# Mutating a nanobody against a bacterial DUF4180 domain-containing protein

Target, a DUF4180 domain-containing protein: MPDIVMELHGMPVLVCAAEGPKLADEAAALDLIGEAMYAGAQWVSVPVERVAEDFFLLRTGLAGEIAQKFVNYRLCLTIVGDISHHVASSTALRDFVFETNRGRQLWFVTTPDEFAERLRPRTSGPTSQPRPEAGASADSGA

Starting nanobody, numbered sequentially along the chain: DVQLQASGGGSVQAGGSLRLSCVASQNLSRFFLMGWYRQVPGSQRERVALIFLEAIEYAGSVEGRFTISRDNAKNSIYLQMNNLKPEDSAVYYCRAIGSGSYWGQGTQVTVSS

The predicted pose of the binder on its target:
């Protein structure tokens, strides 16, 4: 089953299939980033089956290296699936997941429906904007 | 083994400013997440500001008044707190997450009306 691009709440998302090359290094991350950019996606959704185990071992540095590439290319990444056994074995991973899930760059969700709900534009005060063309050009891109 | 040492707290009148510093015992490049949290006695610790790689996020209650920054040469992160309010009074903690999850010692901020 190929990767597909779909629009969730006005957000173009590259939805990766469960089958395909594993997200195991920077080269794999750049391949997904290239696919997303070609398709015009702003988010990449990767099922946990396509994520190398070393990603969840924070001391390997893999999570940071991969996340850095997505940040550098202004793309957001979501891992979809059950990671409870990884979180149960590492306090650092639990804390990392908790903090990144409260941000806007890297998410860990259990199901595709949960991902879609998180993408729904949410008002967290007067600064909430669904398409921040001004925010994207103002001070973040310099 | 990572040590984080926070400093720069103190007493200030409402409307004043303070700058908190947190020095890490290792290069900041070893951390994926760095940030500032605060706690009032009897409450849970709340996130104030976070750096995730190059992305920065603030709690809504401090946005526009507080600025987080880092100086890699000094292995330090900072929290510039302007226009302080009595509700900003708390013990402030820095945090870093990399291969492990680390907290600094608290530094007290007291804002009098």
């Amino acid at each position: 089953m190929p990767d597909i691009v779909m629009e969730l709440h006005g957000m173009p998302v590259l939805v990766c299939a469960a089958e395909g090359p594993k997200l195991a290094d920077e080269a794999a991350a750049l391949d997904l980033i290239g696919e997303a950019m070609y398709a015009g996606a702003q988010w990449v959704s990767v099922p946990v089956e396509r994520v190398a185990e070393d990603f969840f071992l924070l001391r390997t540095g893999l999570a940071g290296e991969i996340a850095q590439k997505f940040v550098n290319y202004r793309l957001c990444l979501t891992i979809v699936g059950d990671i409870s056994h990884h979180v149960a074995s590492s306090t650092a991973l639990r804390d990392f997941v908790f903090e990144t899930n409260r941000g806007r760059q890297l998410w860990f969700v259990t199901t595709p429906d949960e991902f879609a709900e998180r993408l729904r534009p949410r008002t967290s005060g007067p600064t909430s904007q669904p398409r921040p063309e001004a925010g994207a050009s103002a001070d973040s891109g310099a | 083994d990572v040590q984080l040492q926070a400093s720069g707290g103190g007493s200030v009148q409402a409307g004043g400013s303070l700058r908190l510093s947190c020095v890490a015992s290792q290069n900041l490049s070893r951390f994926f997440l760095m940030g500032w949290y605060r706690q009032v006695p009897g409450s849970q610790r709340e996130r104030v500001a976070l750096i995730f790689l190059e992305a920065i996020e603030y709690a809504g209650s401090v946005e526009g008044r507080f600025t987080i920054s880092r100086d890699n040469a000094k292995n330090s992160i900072y929290l510039q707190m302007n226009n302080l309010k009595p509700e900003d009074s708390a013990v402030y903690y820095c945090r870093a997450i990399g291969s492990g999850s680390y907290w600094g010692q608290g530094t007290q901020v007291t804002v009098s009306s």

All structures and binding outcomes here are model predictions, and experiments might show otherwise.

## Trial 1: F32→Y

F32→Y, in CDR1, is predicted to favor binding. Tyrosine keeps phenylalanine's contacts with target L58, G64 and F96, reaches G61, and hydrogen-bonds to the backbone of L58 and G61. The added hydroxyl plausibly explains the gain, and this variant becomes the incumbent.

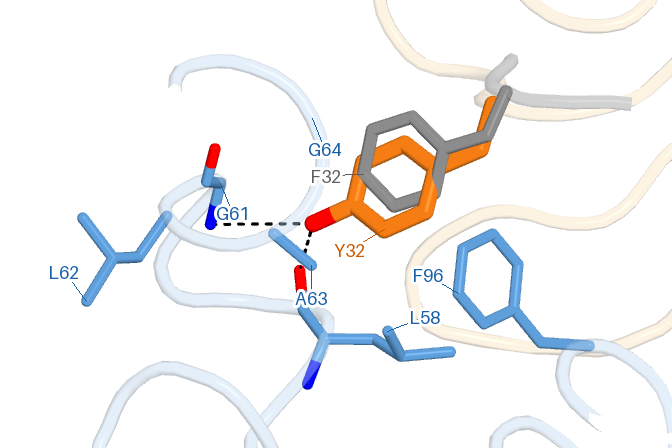
F32→Y near target L58, G61, G64 and F96, with the old side chain gray, the new one orange and target residues blue. Throughout, dashed lines are the polar contacts of just the one model drawn; the discussion ignores those that don't recur across predictions.

## Trial 2: A55→D

The computed verdict on A55→D, in CDR2, is detrimental. Alanine rests against target Q105, and aspartate adds a hydrogen bond to it, but binder E57 loses its bond to the target's R104 backbone. A second nearby carboxylate may displace E57. A55 stays.

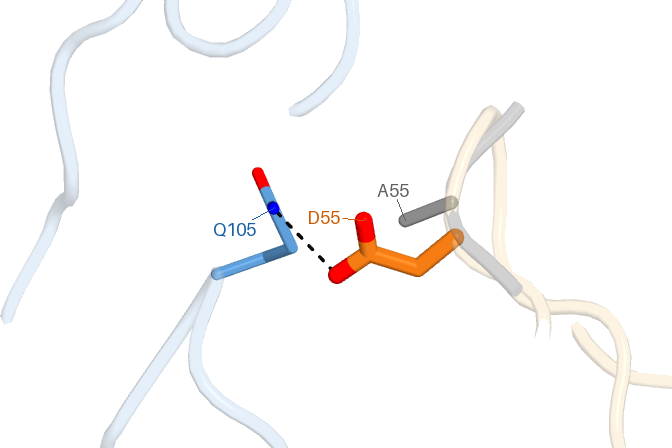
A55→D beside target Q105.

## Trial 3: F52→Y

F52→Y, in CDR2, is expected to leave the nanobody less able to bind. Tyrosine keeps target T100 and Q105 and hydrogen-bonds to the R104 backbone, but gives up F96 and L106. The pose shifts, and target Q68 trades contact with binder L53 for a hydrogen bond to E54. Accommodating the hydroxyl seems to cost hydrophobic packing, so F52 stays.

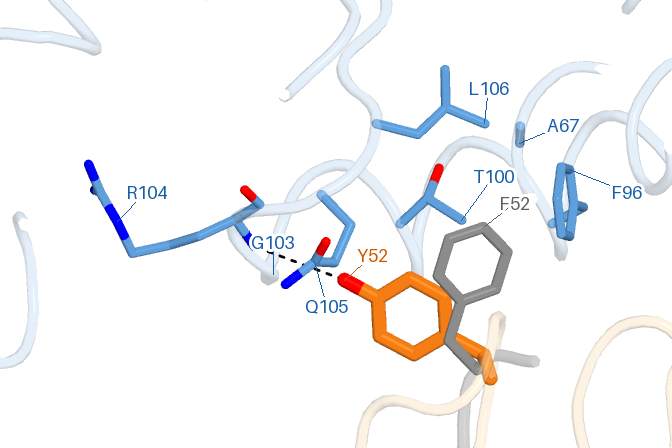
F52→Y among target F96, T100, R104, Q105 and L106.

## Trial 4: L50→P

L50→P, in CDR2, is modelled as neutral for binding. Leucine only grazes target E99 and proline makes no lasting contact, suggesting that this position contributes little directly. Binder L33 also loses target F96, without evident cost. The incumbent stands.

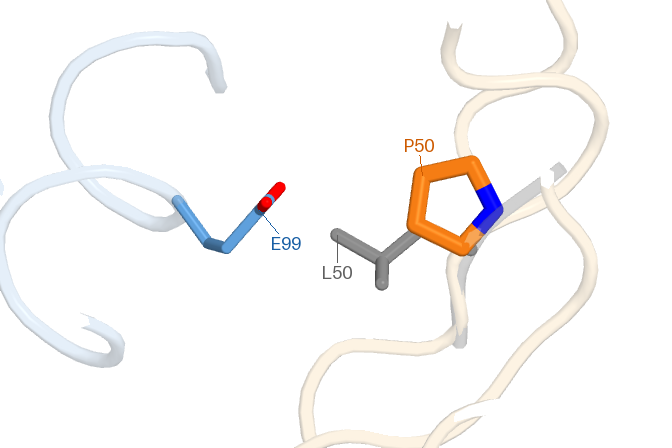
L50→P near target E99.

## Trial 5: S101→Y

The predicted verdict on S101→Y, in CDR3, is strongly detrimental. Serine touches and hydrogen-bonds to D95 on a target helix. The bulky ring may not fit there, but the variant cannot be placed reliably on the target, so its contacts are unknown. S101 stays.

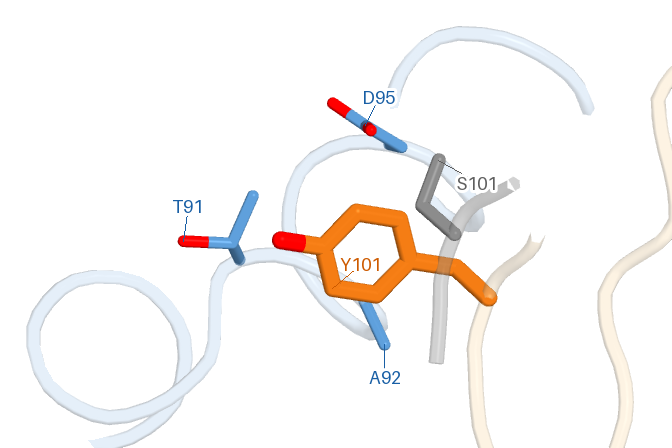
S101→Y with target T91, A92 and D95.

## Trial 6: Y32→E

Y32→E is expected to make the nanobody better able to bind. Glutamate still lies against target G64 and F96, but drops tyrosine's packing and backbone hydrogen bonds with L58 and G61. These contacts do not explain the gain. E32 replaces Y32 in the incumbent.

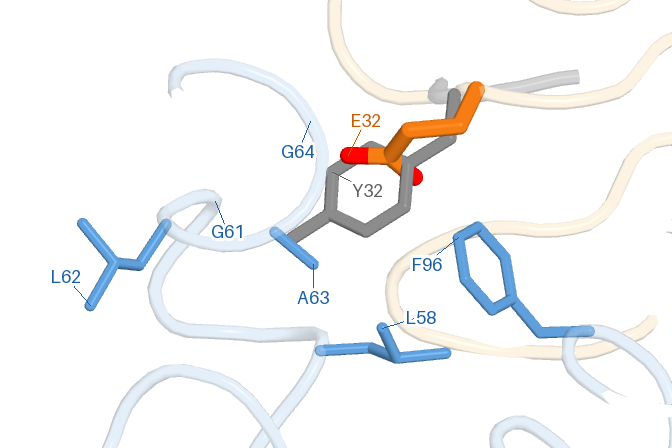
Y32→E near target L58, G61, G64 and F96.

## Trial 7: L33→V

L33→V, in CDR1, is predicted to be neutral for binding. Valine meets target F96 and E99 as leucine does, while binder L50 settles against E99. A shorter hydrophobic side chain apparently serves about as well. The incumbent keeps L33.

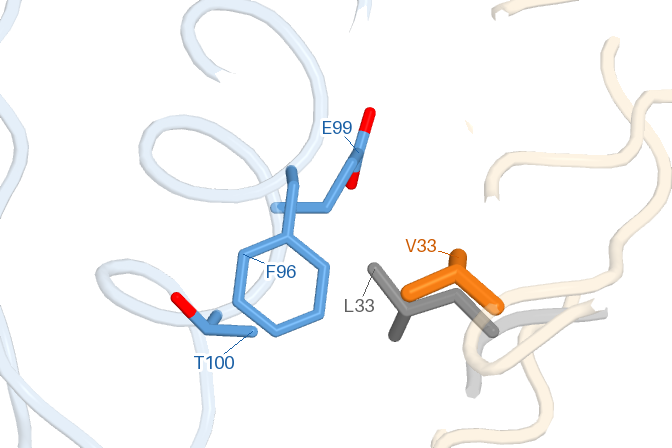
L33→V beside target F96, E99 and T100.

## Trial 8: F52→L

The modelled verdict on F52→L is strongly detrimental. Of phenylalanine's target partners F96, T100, Q105 and L106, leucine retains only T100. Elsewhere, binder L53 moves from target Q68 to F96, which binder L33 leaves, while binder E54 and I97 pick up target Q68 and A92. These rearrangements apparently cannot replace the ring's broad surface. F52 stays.

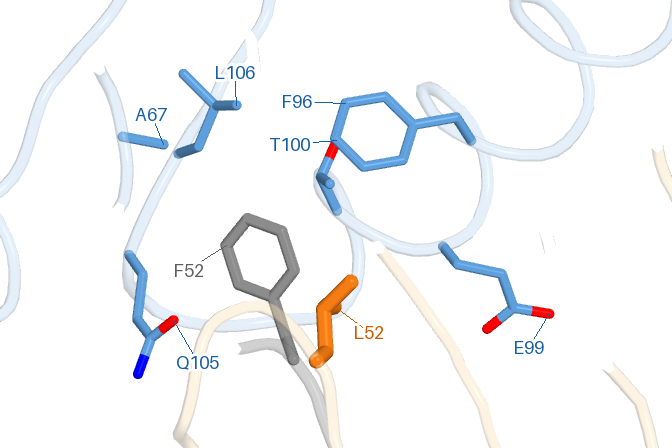
F52→L among target F96, T100, Q105 and L106.

## Trial 9: L53→G

L53→G, in CDR2, is expected to weaken binding. Leucine covers A67 and Q68 on a target helix, whereas glycine merely brushes Q68. Binder E32 swaps its packing against target G64 for a backbone hydrogen bond and reaches L58 and G61. Lost hydrophobic cover and a looser loop probably outweigh those additions. L53 stays.

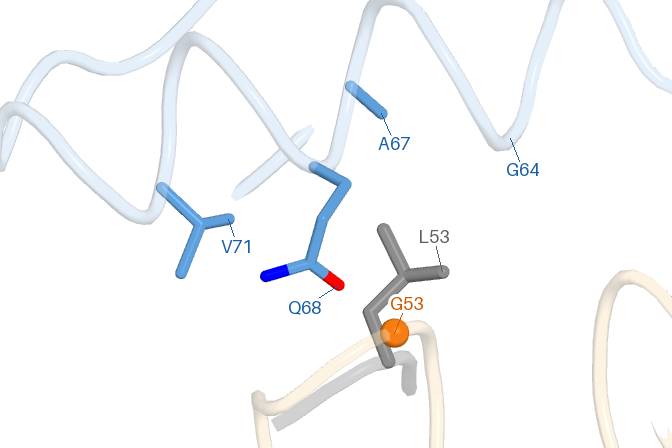
L53→G facing target G64, A67, Q68 and V71.

## Trial 10: L53→Y

L53→Y is predicted to be highly unfavorable for binding. Tyrosine keeps target Q68 but exchanges A67 for G64, which binder E32 no longer touches. The long, polar-tipped ring may fit the helix poorly and crowd CDR1. The mutation is dropped.

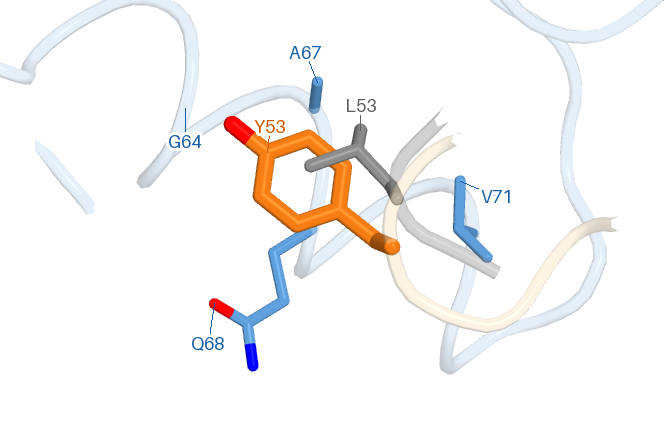
L53→Y beside target G64, A67, Q68 and V71.

## Trial 11: L53→F

The computed verdict on L53→F is detrimental. Phenylalanine retains target A67 and Q68 and adds G64, F96 and L106, so the contacts alone do not account for the decline. Leucine's shape may simply suit the site better, and it remains in the incumbent.

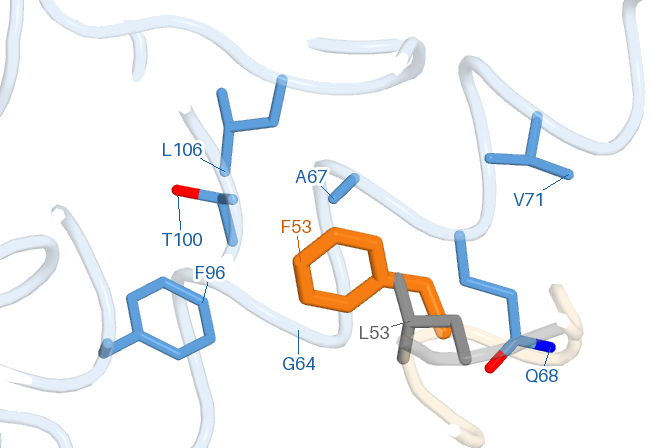
L53→F among target G64, A67, Q68, F96 and L106.

## Trial 12: L33→P

L33→P is expected to leave the nanobody far less able to bind. Proline preserves the contacts with target F96 and E99, but neighboring binder E32 loses both G64 and F96. Since valine is tolerated, backbone distortion in CDR1 is a likelier cause than smaller size. L33 stays.

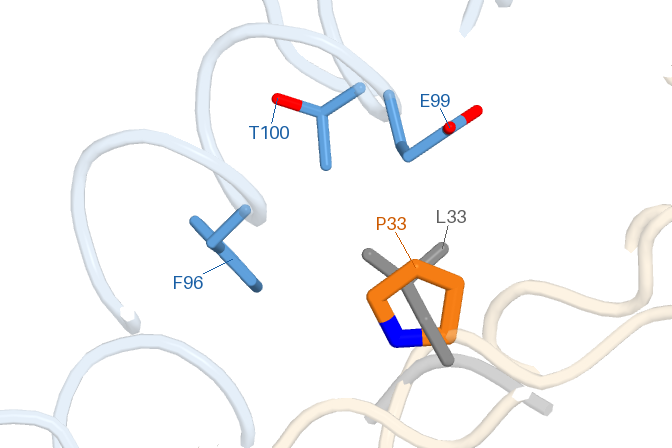
L33→P near target F96, E99 and T100.

## Trial 13: E54→T

E54→T, in CDR2, is modelled as favorable for binding. Glutamate hardly meets target Q68, whereas threonine hydrogen-bonds to it, and binder L53 extends its packing to target G64. A short, uncharged polar side chain may seat the loop better on the helix. T54 joins E32 in the incumbent.

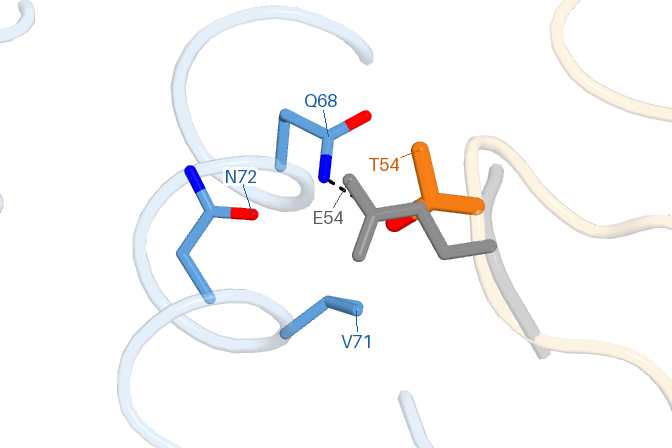
E54→T with target Q68, V71 and N72.

## Trial 14: L53→K

The predicted verdict on L53→K is strongly detrimental. Lysine keeps target G64 and Q68 but loses A67, and binder E32 comes away from G64, as with tyrosine. This patch probably offers too little compensation for partly burying a charge. L53 stays.

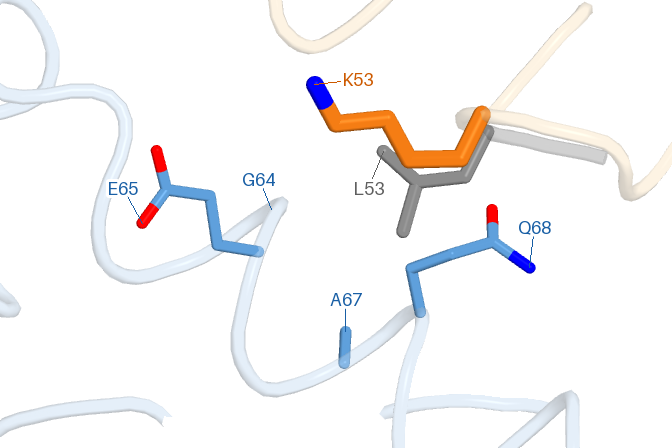
L53→K facing target G64, E65, A67 and Q68.

## Trial 15: F52→W

F52→W is expected to weaken binding greatly. Tryptophan touches the same target residues as phenylalanine now does: A67, F96, T100, Q105 and L106. However, binder E32 loses target G64, binder Y37 loses packing against E99, and binder R47 loses its bond to the R102 backbone. Despite new contacts from binder L33, T54 and I97, the larger ring seems to unsettle the wider interface. F52 stays.

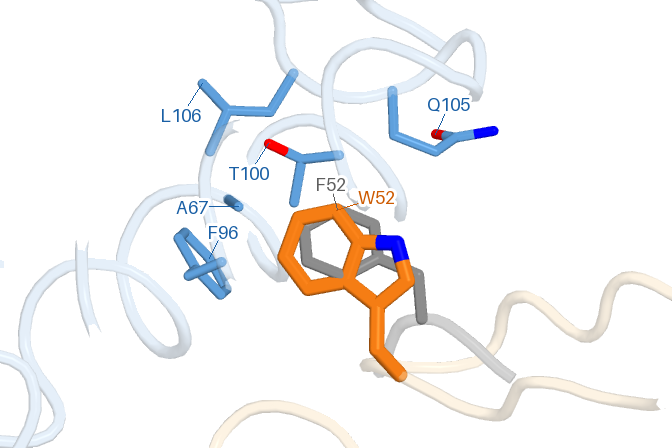
F52→W among target A67, F96, T100, Q105 and L106.

## Final design: F32→E/E54→T

The best design carries F32→E/E54→T and is predicted to bind far better than the starting nanobody, with a confidently modelled interface.

Final sequence: DVQLQASGGGSVQAGGSLRLSCVASQNLSRFELMGWYRQVPGSQRERVALIFLTAIEYAGSVEGRFTISRDNAKNSIYLQMNNLKPEDSAVYYCRAIGSGSYWGQGTQVTVSS

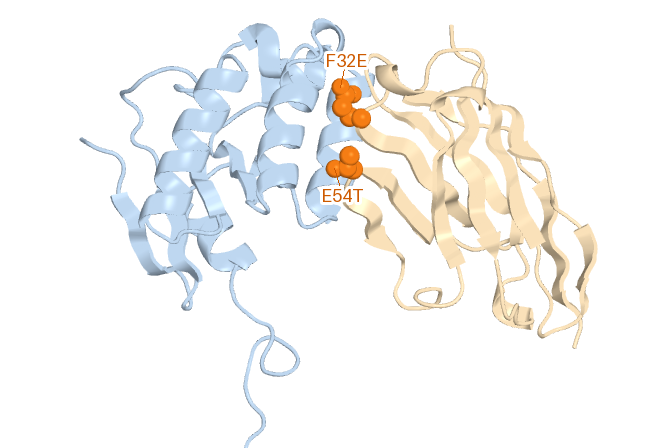
The final complex, with the target pale blue, the binder pale orange and the F32→E/E54→T side chains as orange spheres.

## What this target wants from a binder

The predictions favor a closely fitted hydrophobic center: phenylalanine at binder position 52, against target F96, T100 and L106, and leucine at 53, against target G64, A67 and Q68. Binder position 33 accepts leucine or valine. Alongside, threonine at 54 supplies a hydrogen bond to target Q68. At binder position 32, glutamate is favored over tyrosine for unclear reasons, and tyrosine over phenylalanine.

Polar contacts complete the modelled interface. Binder R47 and R95 form salt bridges with target E99, and R95 also with D95. Binder Y37, S101 and E57 hydrogen-bond to target E99, D95 and the R104 backbone, respectively. Of these binder residues only S101 is mutated, so the value of the others is inferred from structure.

The predictions disfavor a smaller, larger or hydroxylated side chain at binder position 52, glycine, aromatics or lysine at 53, proline at 33, aspartate at 55 and tyrosine at 101. Overall, they appear to reward a fit that suits the neighboring residues more than added contacts alone.